# Mutating a nanobody against a bacterial STAS domain protein

The starting design was a nanobody (VHH) modelled against a mostly helical face of a bacterial STAS domain-containing protein.

Target: MKPIFECDGEVCHISGATTFSYLDGLSKDLLTHAGKQQDMKIDLKQVSDCDSAFVALLMACLQIKKKQNQTLSLFGCPKKVLEMIDVYGLAESGIQIG

Starting nanobody: QVQLQESGGGLVQAGGSLRLSCVASGRTISTDAVVWFRQAPGKERKFVAAILDDFIRYAESVKGRFTISRDNAKNTVHLQMNSLKPEDTAVYYCHSLDLETGRFYWGKGTQVTVSS

Folding the sequences together gives this model.
């Protein structure tokens, strides 16, 4: 259930539960990755659960990428993640959904 | 020790206004992503508003009625809530994400009750 963040070339993968109780390690890894001078591509196909804390983390990553004139792209979003992104208005903020 | 304290909640009639404050101690949150959430009994916490530098976002249900702002001199984030509706009744939580460490901080919440 703990989330795992692993990168395979230019696409990184998150698996597991991305809920508030489990985010400490994942948030550090994601924020560190967002600080790199490259587009950020995240596959969420294996995310089993999420809540608003994960969406807040994605928003922070997006803002970092926008300051760098780079993109944040999400792939394989589970339905719950898509619904939360929509409710929170993040698609309008420039997150690319693939 | 880092602490967030929400305040400004209370009972208000529909159409009224409240101003919530989230005050941090133990660290400066001026560069954090700060998010207000709300939770009605038996429901999930739902996003209300967020601020990170100039990046501000609102949930669709509160756009035009709520305003998030930051007062860095007081290490505080505010949520001005106007035109309140009974549907806004909830405990409001302030969450802060430290972008350097990835740690989340949160307060215990403040109750907002909007009577019809």
């Amino acid at each position: 259930m703990k989330p795992i963040f692993e990168c395979d070339g230019e696409v990184c993968h998150i698996s597991g539960a991305t809920t508030f109780s489990y985010l400490d390690g994942l948030s550090k890894d994601l924020l560190t990755h967002a600080g790199k001078q490259q587009d950020m591509k995240i596959d969420l196909k294996q995310v089993s659960d999420c809540d608003s804390a994960f969406v807040a983390l994605l928003m922070a990553c997006l803002q970092i990428k926008k300051k760098q004139n780079q993109t944040l792209s999400l792939f394989g979003c589970p339905k719950k993640v898509l619904e939360m992104i929509d409710v929170y208005g993040l698609a309008e903020s420039g997150i690319q959904i693939g | 020790q880092v602490q967030l304290q929400e305040s400004g909640g209370g009972l208000v009639q529909a159409g009224g206004s409240l101003r919530l404050s989230c005050v941090a101690s133990g660290r400066t949150i001026s560069t954090d992503a700060v998010v207000w959430f709300r939770q009605a009994p038996g429901k999930e916490r739902k996003f209300v508003a967020a601020i990170l530098d100039d990046f501000i976002r609102y949930a669709e249900s509160v756009k035009g009625r709520f305003t998030i702002s930051r007062d860095n001199a007081k290490n505080t984030v505010h949520l001005q809530m106007n035109s309140l509706k009974p549907e806004d009744t909830a405990v409001y939580y302030c969450h802060s994400l430290d972008l350097e460490t990835g740690r989340f901080y949160w307060g215990k919440g403040t109750q907002v009750t909007v009577s019809s």

Numbering is sequential along each chain, not by an antibody scheme. All structures and outcomes here came from computation, not experiment.

The nanobody's CDR2 lay against target Met59, Ala60 and Gln63, while CDR3 reached target Leu23, Ser27, Lys28 and Leu31. Its framework also took part, touching target Phe20, Ser52 and Tyr88. Each variant below was built on the parent sequence, meaning the best design up to that point.

## 1. Phe104His

Phe104His in CDR3 was a predicted improvement for binding and entered the parent sequence. Phenylalanine had rested on target Leu23 and Ala53. Histidine kept Leu23 and added a hydrogen bond to target Ser27 and a backbone one to Asp24. A polar ring probably suited this partly polar patch, although nanobody His95 lost target Phe20 and Gly102 lost its bond to Ser27.

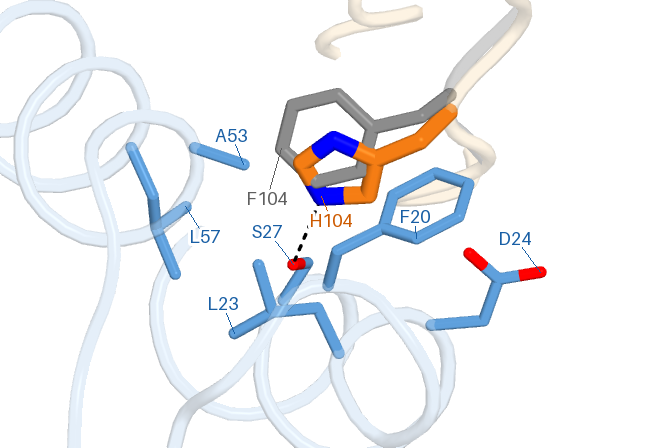
Phe104His near target Leu23, Asp24 and Ser27, with the old side chain gray, the new one orange and target residues blue. These views use one predicted model apiece and draw its polar contacts as dashes; the text counts only contacts that most of the models share.

## 2. Gly102Ala

With Gly102Ala, the modelled association was disfavored relative to the parent sequence. Glycine had only brushed the target, whereas alanine pressed on target Ser27 and Lys28. Nanobody His104 lost target Leu23 and its bond to Asp24, and Leu52 lost target Ala60. In this setting, the added methyl may have nudged CDR3 out of position.

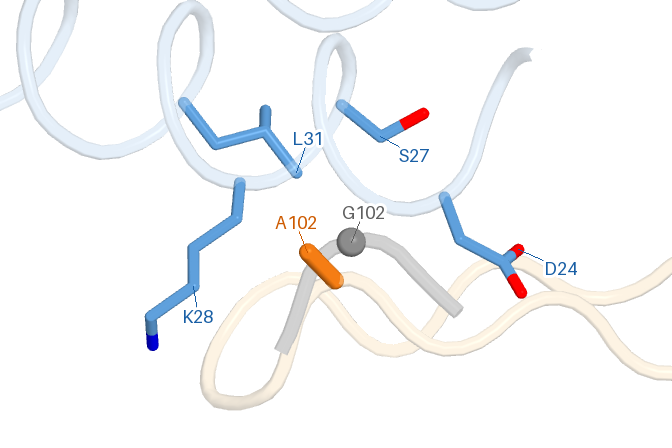
Gly102Ala beside target Asp24, Ser27, Lys28 and Leu31.

## 3. Ala33Leu

Applying Ala33Leu in CDR1 left predicted binding about flat, so it was not kept. Leucine reached target Ala56 and Ala60, where alanine had made little contact. The gains were perhaps offset in CDR2, where Ala50, Leu52 and Arg57 lost contacts with target Met59, Ala60 and Ser93, respectively.

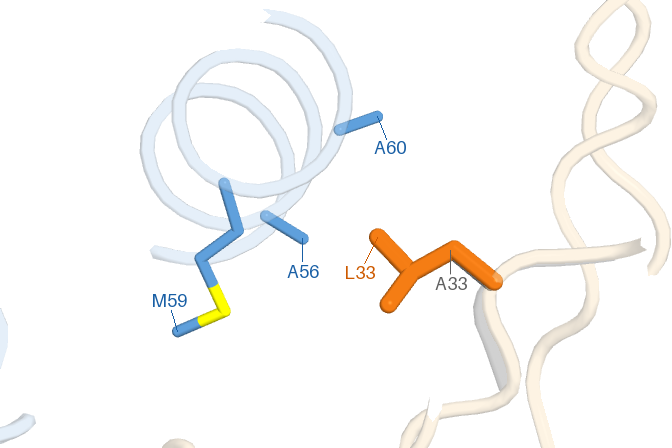
Ala33Leu facing target Ala56, Met59 and Ala60.

## 4. Ile51Phe

Introduced into CDR2, Ile51Phe was computed to be neutral for binding, and the parent sequence stayed. Neither side chain made lasting contact with the target.

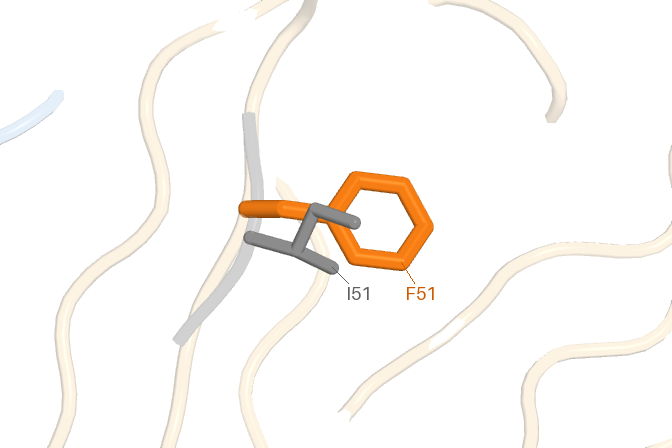
Ile51Phe, with no target residue close enough to draw.

## 5. Ala33Gly, Asp54Glu and Leu97Phe

For the variant carrying Ala33Gly, Asp54Glu and Leu97Phe, predicted association was strongly disfavored. Nanobody Leu97 had leaned on target Leu57, while Ala33 and Asp54 had only grazed the target. The variant could not be placed reliably, so its contacts were unknown and no single mutation could be blamed.

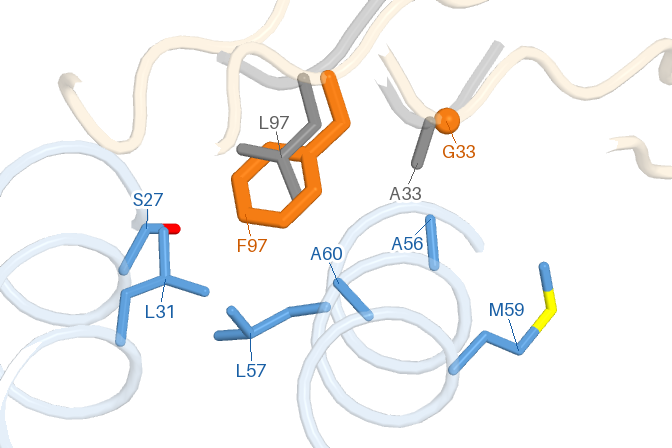
Leu97Phe and Ala33Gly with target Leu31, Ala56, Leu57, Met59 and Ala60.

## 6. Leu97Ile

With Leu97Ile applied in CDR3, predicted binding stayed level, and leucine was retained. The side chain traded target Leu57 for Ala56, apparently an even exchange of nonpolar contacts.

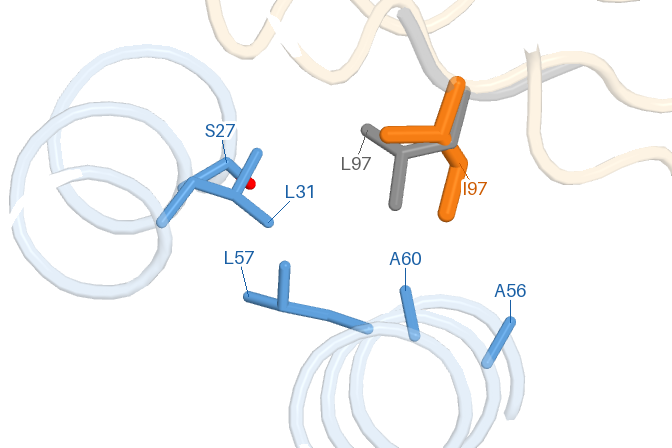
Leu97Ile near target Ala56 and Leu57.

## 7. Ala59Pro

Ala59Pro in CDR2 improved predicted binding and joined the parent sequence. Both residues only skimmed target Val87, so contacts did not explain the gain. Proline restricts the backbone and may have steadied this stretch.

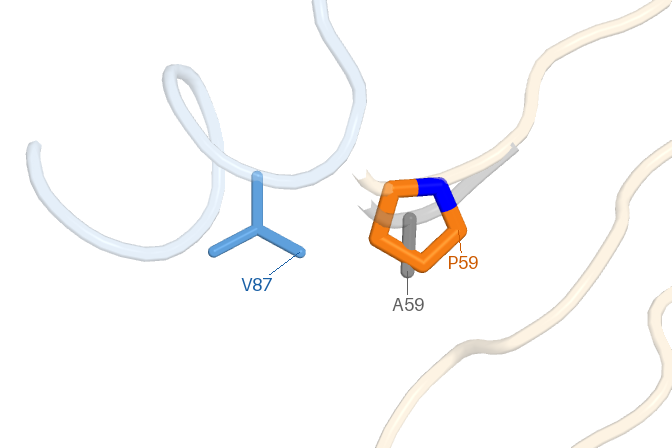
Ala59Pro next to target Val87.

## 8. Val35Thr, Gly102Ala and His104Arg

With Val35Thr, Gly102Ala and His104Arg, modelled association fell far below that of the parent sequence. Arginine formed a salt bridge with target Asp24 but gave up histidine's hydrogen bonds and its contact with Leu23. Nanobody Ala102 met target Lys28, Thr35 stayed marginal, and Leu97 lost target Leu57. The new salt bridge evidently could not rescue the combination.

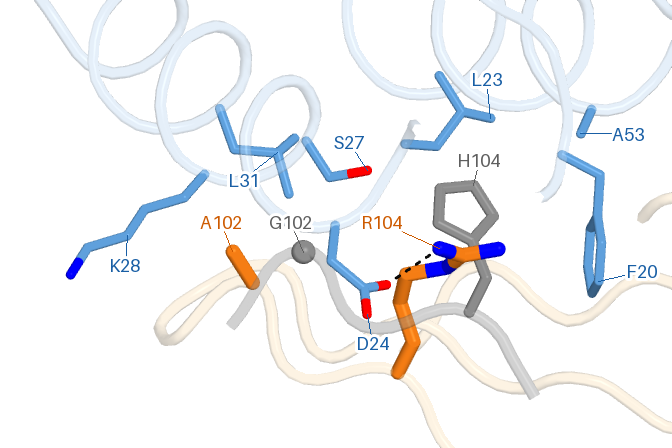
His104Arg and Gly102Ala near target Leu23, Asp24, Ser27 and Lys28.

## 9. Tyr58Trp, Leu97Met and Glu100Leu

Applying Tyr58Trp, Leu97Met and Glu100Leu sent predicted binding down. Methionine preserved the contacts with target Leu31 and Leu57, and tryptophan merely grazed target Val87 and Tyr88. Leucine at nanobody position 100 lost glutamate's backbone hydrogen bond to target Lys28, a plausible cost that was never tested alone.

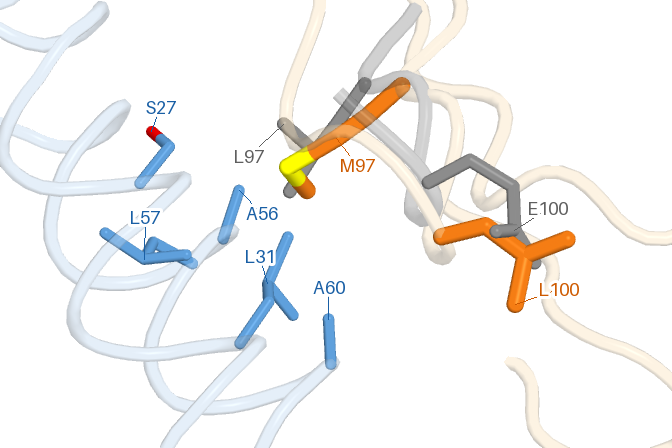
Leu97Met and Glu100Leu with target Ser27, Leu31 and Leu57.

## 10. Gly102Ala

Introduced into the parent sequence that now carried Pro59, Gly102Ala was a predicted setback. Alanine again sat against target Ser27 and Lys28, and nanobody His104 again lost its backbone bond to target Asp24, suggesting the same disturbance as in variant 2.

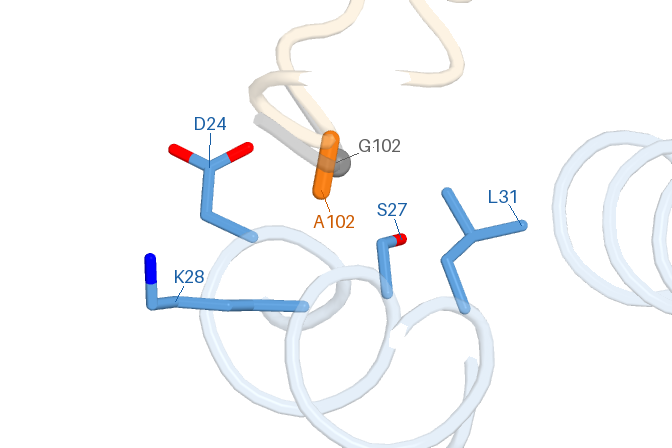
Gly102Ala alongside target Ser27 and Lys28.

## 11. Arg57Met

For the nanobody carrying Arg57Met in CDR2, computed association was weaker than for the parent sequence. Arginine had hydrogen-bonded to target Ser93, whereas methionine settled on target Met59 and Leu90. These greasy contacts, even with gains elsewhere, seemingly did not replace the polar one.

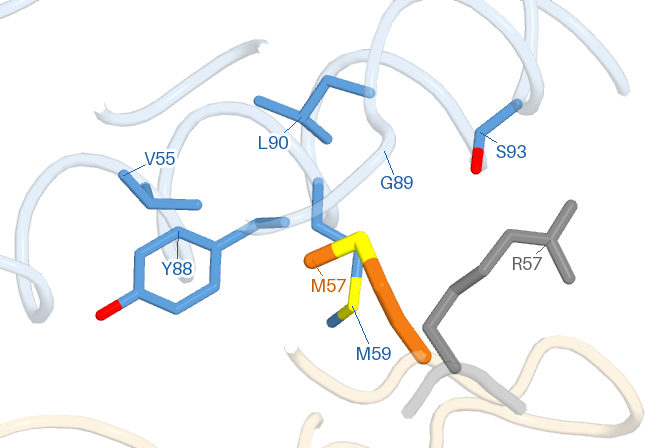
Arg57Met among target Met59, Leu90 and Ser93.

## 12. Ala33Leu, Leu52Val and Phe55Met

When Ala33Leu, Leu52Val and Phe55Met were applied, predicted binding went up, and all three were carried forward. Leucine covered target Ala56, Met59 and Ala60. Valine shifted from target Ala60 to Met59, and methionine exchanged Ser93 for Leu62, with both still touching Gln63. Nanobody Asp53 also gained a hydrogen bond to target Gln63.

Ala33Leu alone had been neutral, so its smaller or more flexible partners may have made room for it, but their contributions were not separated.

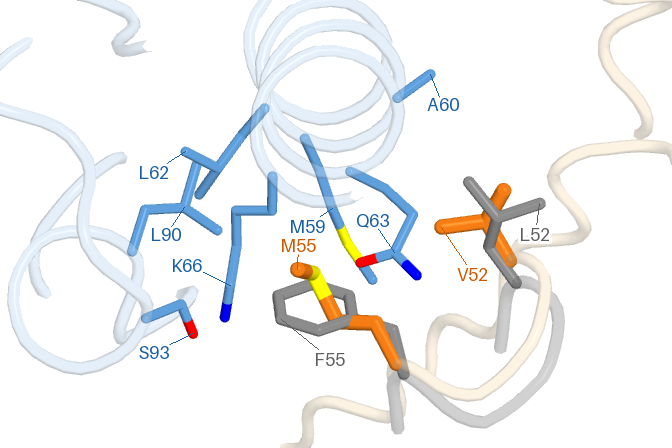
Phe55Met and Leu52Val against target Met59, Ala60, Leu62 and Gln63.

## 13. Pro59Ala

The reversion Pro59Ala was a setback for predicted binding, so proline stayed. Contact with target Val87 remained faint, but nanobody Glu44 lost its salt bridge to target Lys80, and Val52 lost target Met59. This fitted an indirect, shape-holding role for proline.

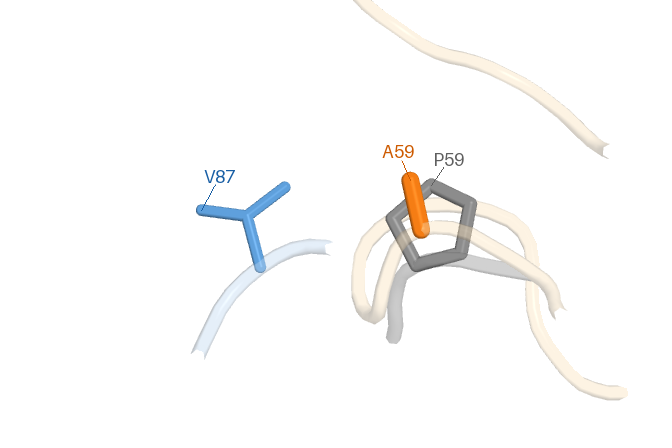
Pro59Ala beside target Val87.

## 14. Ile51Phe

With Ile51Phe, modelled association was on par with the parent sequence, which was retained. Either residue only brushed target Met59, and contacts elsewhere were reshuffled to no clear benefit.

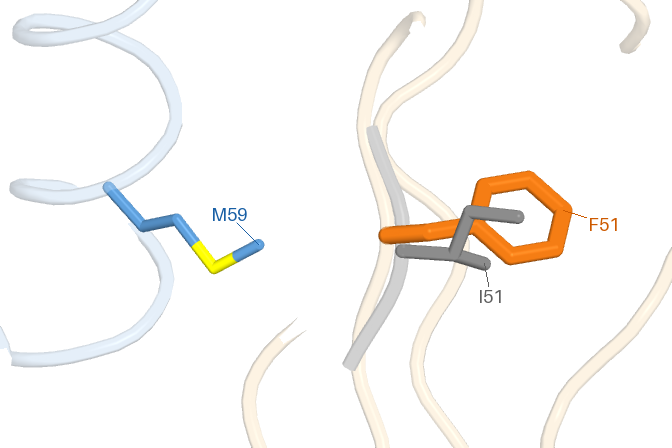
Ile51Phe near target Met59.

## 15. Val52Pro, Met55Phe and Ile56Thr

Applying Val52Pro, Met55Phe and Ile56Thr made predicted binding drop sharply. Proline and phenylalanine both left target Met59, and phenylalanine also gave up Leu62 while reaching Lys66 and Ser93. Threonine picked up target Met59, but nanobody Asp53 lost its hold on target Gln63. Together, the mutations probably distorted the fit of CDR2.

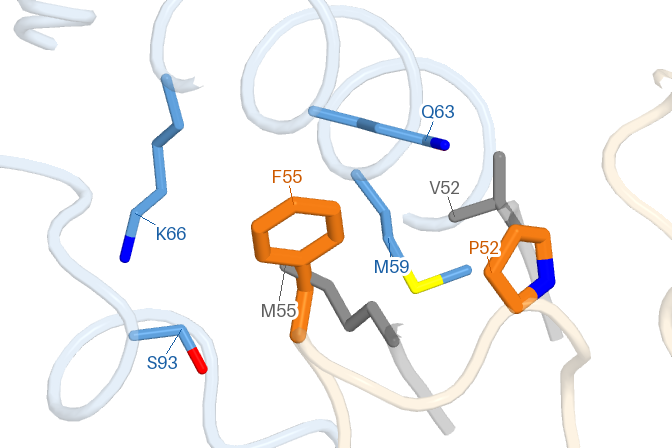
Met55Phe and Val52Pro near target Met59, Gln63, Lys66 and Ser93, with the old binder laid onto the new pose.

## 16. Gly102Ala

Introduced into the current parent sequence, Gly102Ala was a predicted improvement and was kept. Where glycine had made only glancing contact, alanine now rested on target Lys28 and Leu31, rather than Ser27 and Lys28 as in variants 2 and 10. The framework shifted too, gaining contact with target Phe20 and losing the salt bridge to Lys80. The mutations from variant 12 may have altered the pose enough to give the methyl a nonpolar partner.

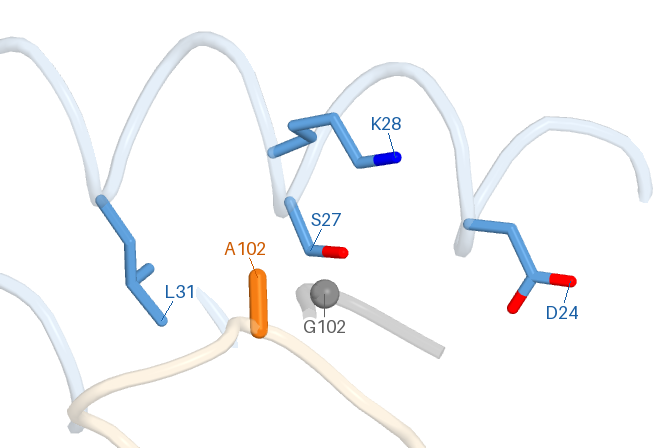
Gly102Ala with target Ser27, Lys28 and Leu31.

## 17. Met55Trp

For the variant carrying Met55Trp, predicted association was heavily disfavored relative to the parent sequence. Tryptophan touched the same target residues as methionine: Met59, Leu62, Gln63 and Ser93. However, nanobody Leu33 lost target Ala60, and Phe47 lost target Ser52 and Met59. The bulky ring may have pried neighboring contacts apart, despite a new salt bridge from nanobody Asp53 to target Lys67.

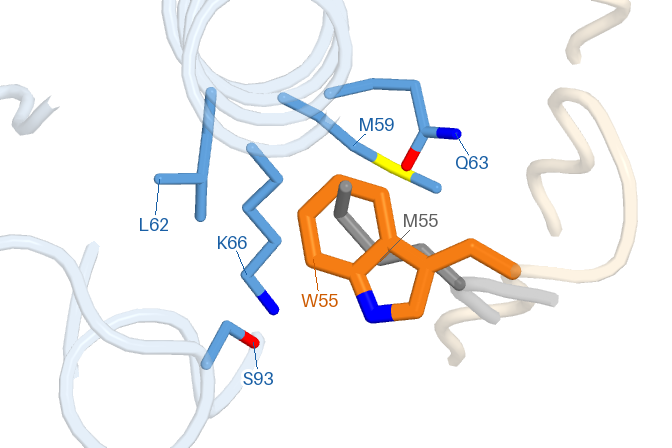
Met55Trp against target Met59, Leu62, Gln63 and Ser93.

## What this target wants from a binder

The best design was variant 16, carrying Ala33Leu, Leu52Val, Phe55Met, Ala59Pro, Gly102Ala and Phe104His. Its interface was confidently modelled, and its predicted binding was far better than at the start.

Final nanobody: QVQLQESGGGLVQAGGSLRLSCVASGRTISTDLVVWFRQAPGKERKFVAAIVDDMIRYPESVKGRFTISRDNAKNTVHLQMNSLKPEDTAVYYCHSLDLETARHYWGKGTQVTVSS

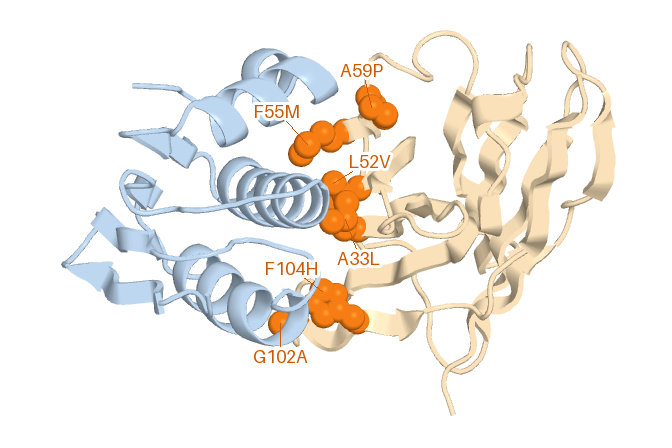
The final complex, with the target pale blue, the binder pale orange and side chains that differ from the start as orange spheres.

The predictions favored moderately sized nonpolar side chains along the target helix from Ala56 to Gln63, supplied jointly by nanobody Leu33, Val52 and Met55. Framework Phe47 also lay over target Met59 and Tyr88, while Phe37, Arg45 and Trp106 met target Phe20, though none of these framework residues was varied.

At the polar edges, the models preferred hydrogen-bonding side chains: nanobody His104 at target Ser27, and Arg57 at target Ser93, where it finally also paired with target Glu92. Proline was favored at nanobody position 59, and position 97 accepted leucine or isoleucine. Alanine at 102 helped only in the later background, where it reached target Leu31.

The predictions argued against tryptophan at nanobody position 55 and methionine at 57, and found no benefit in enlarging position 51. They also warned against trusting added contacts or salt bridges alone, since a local gain often came with losses nearby.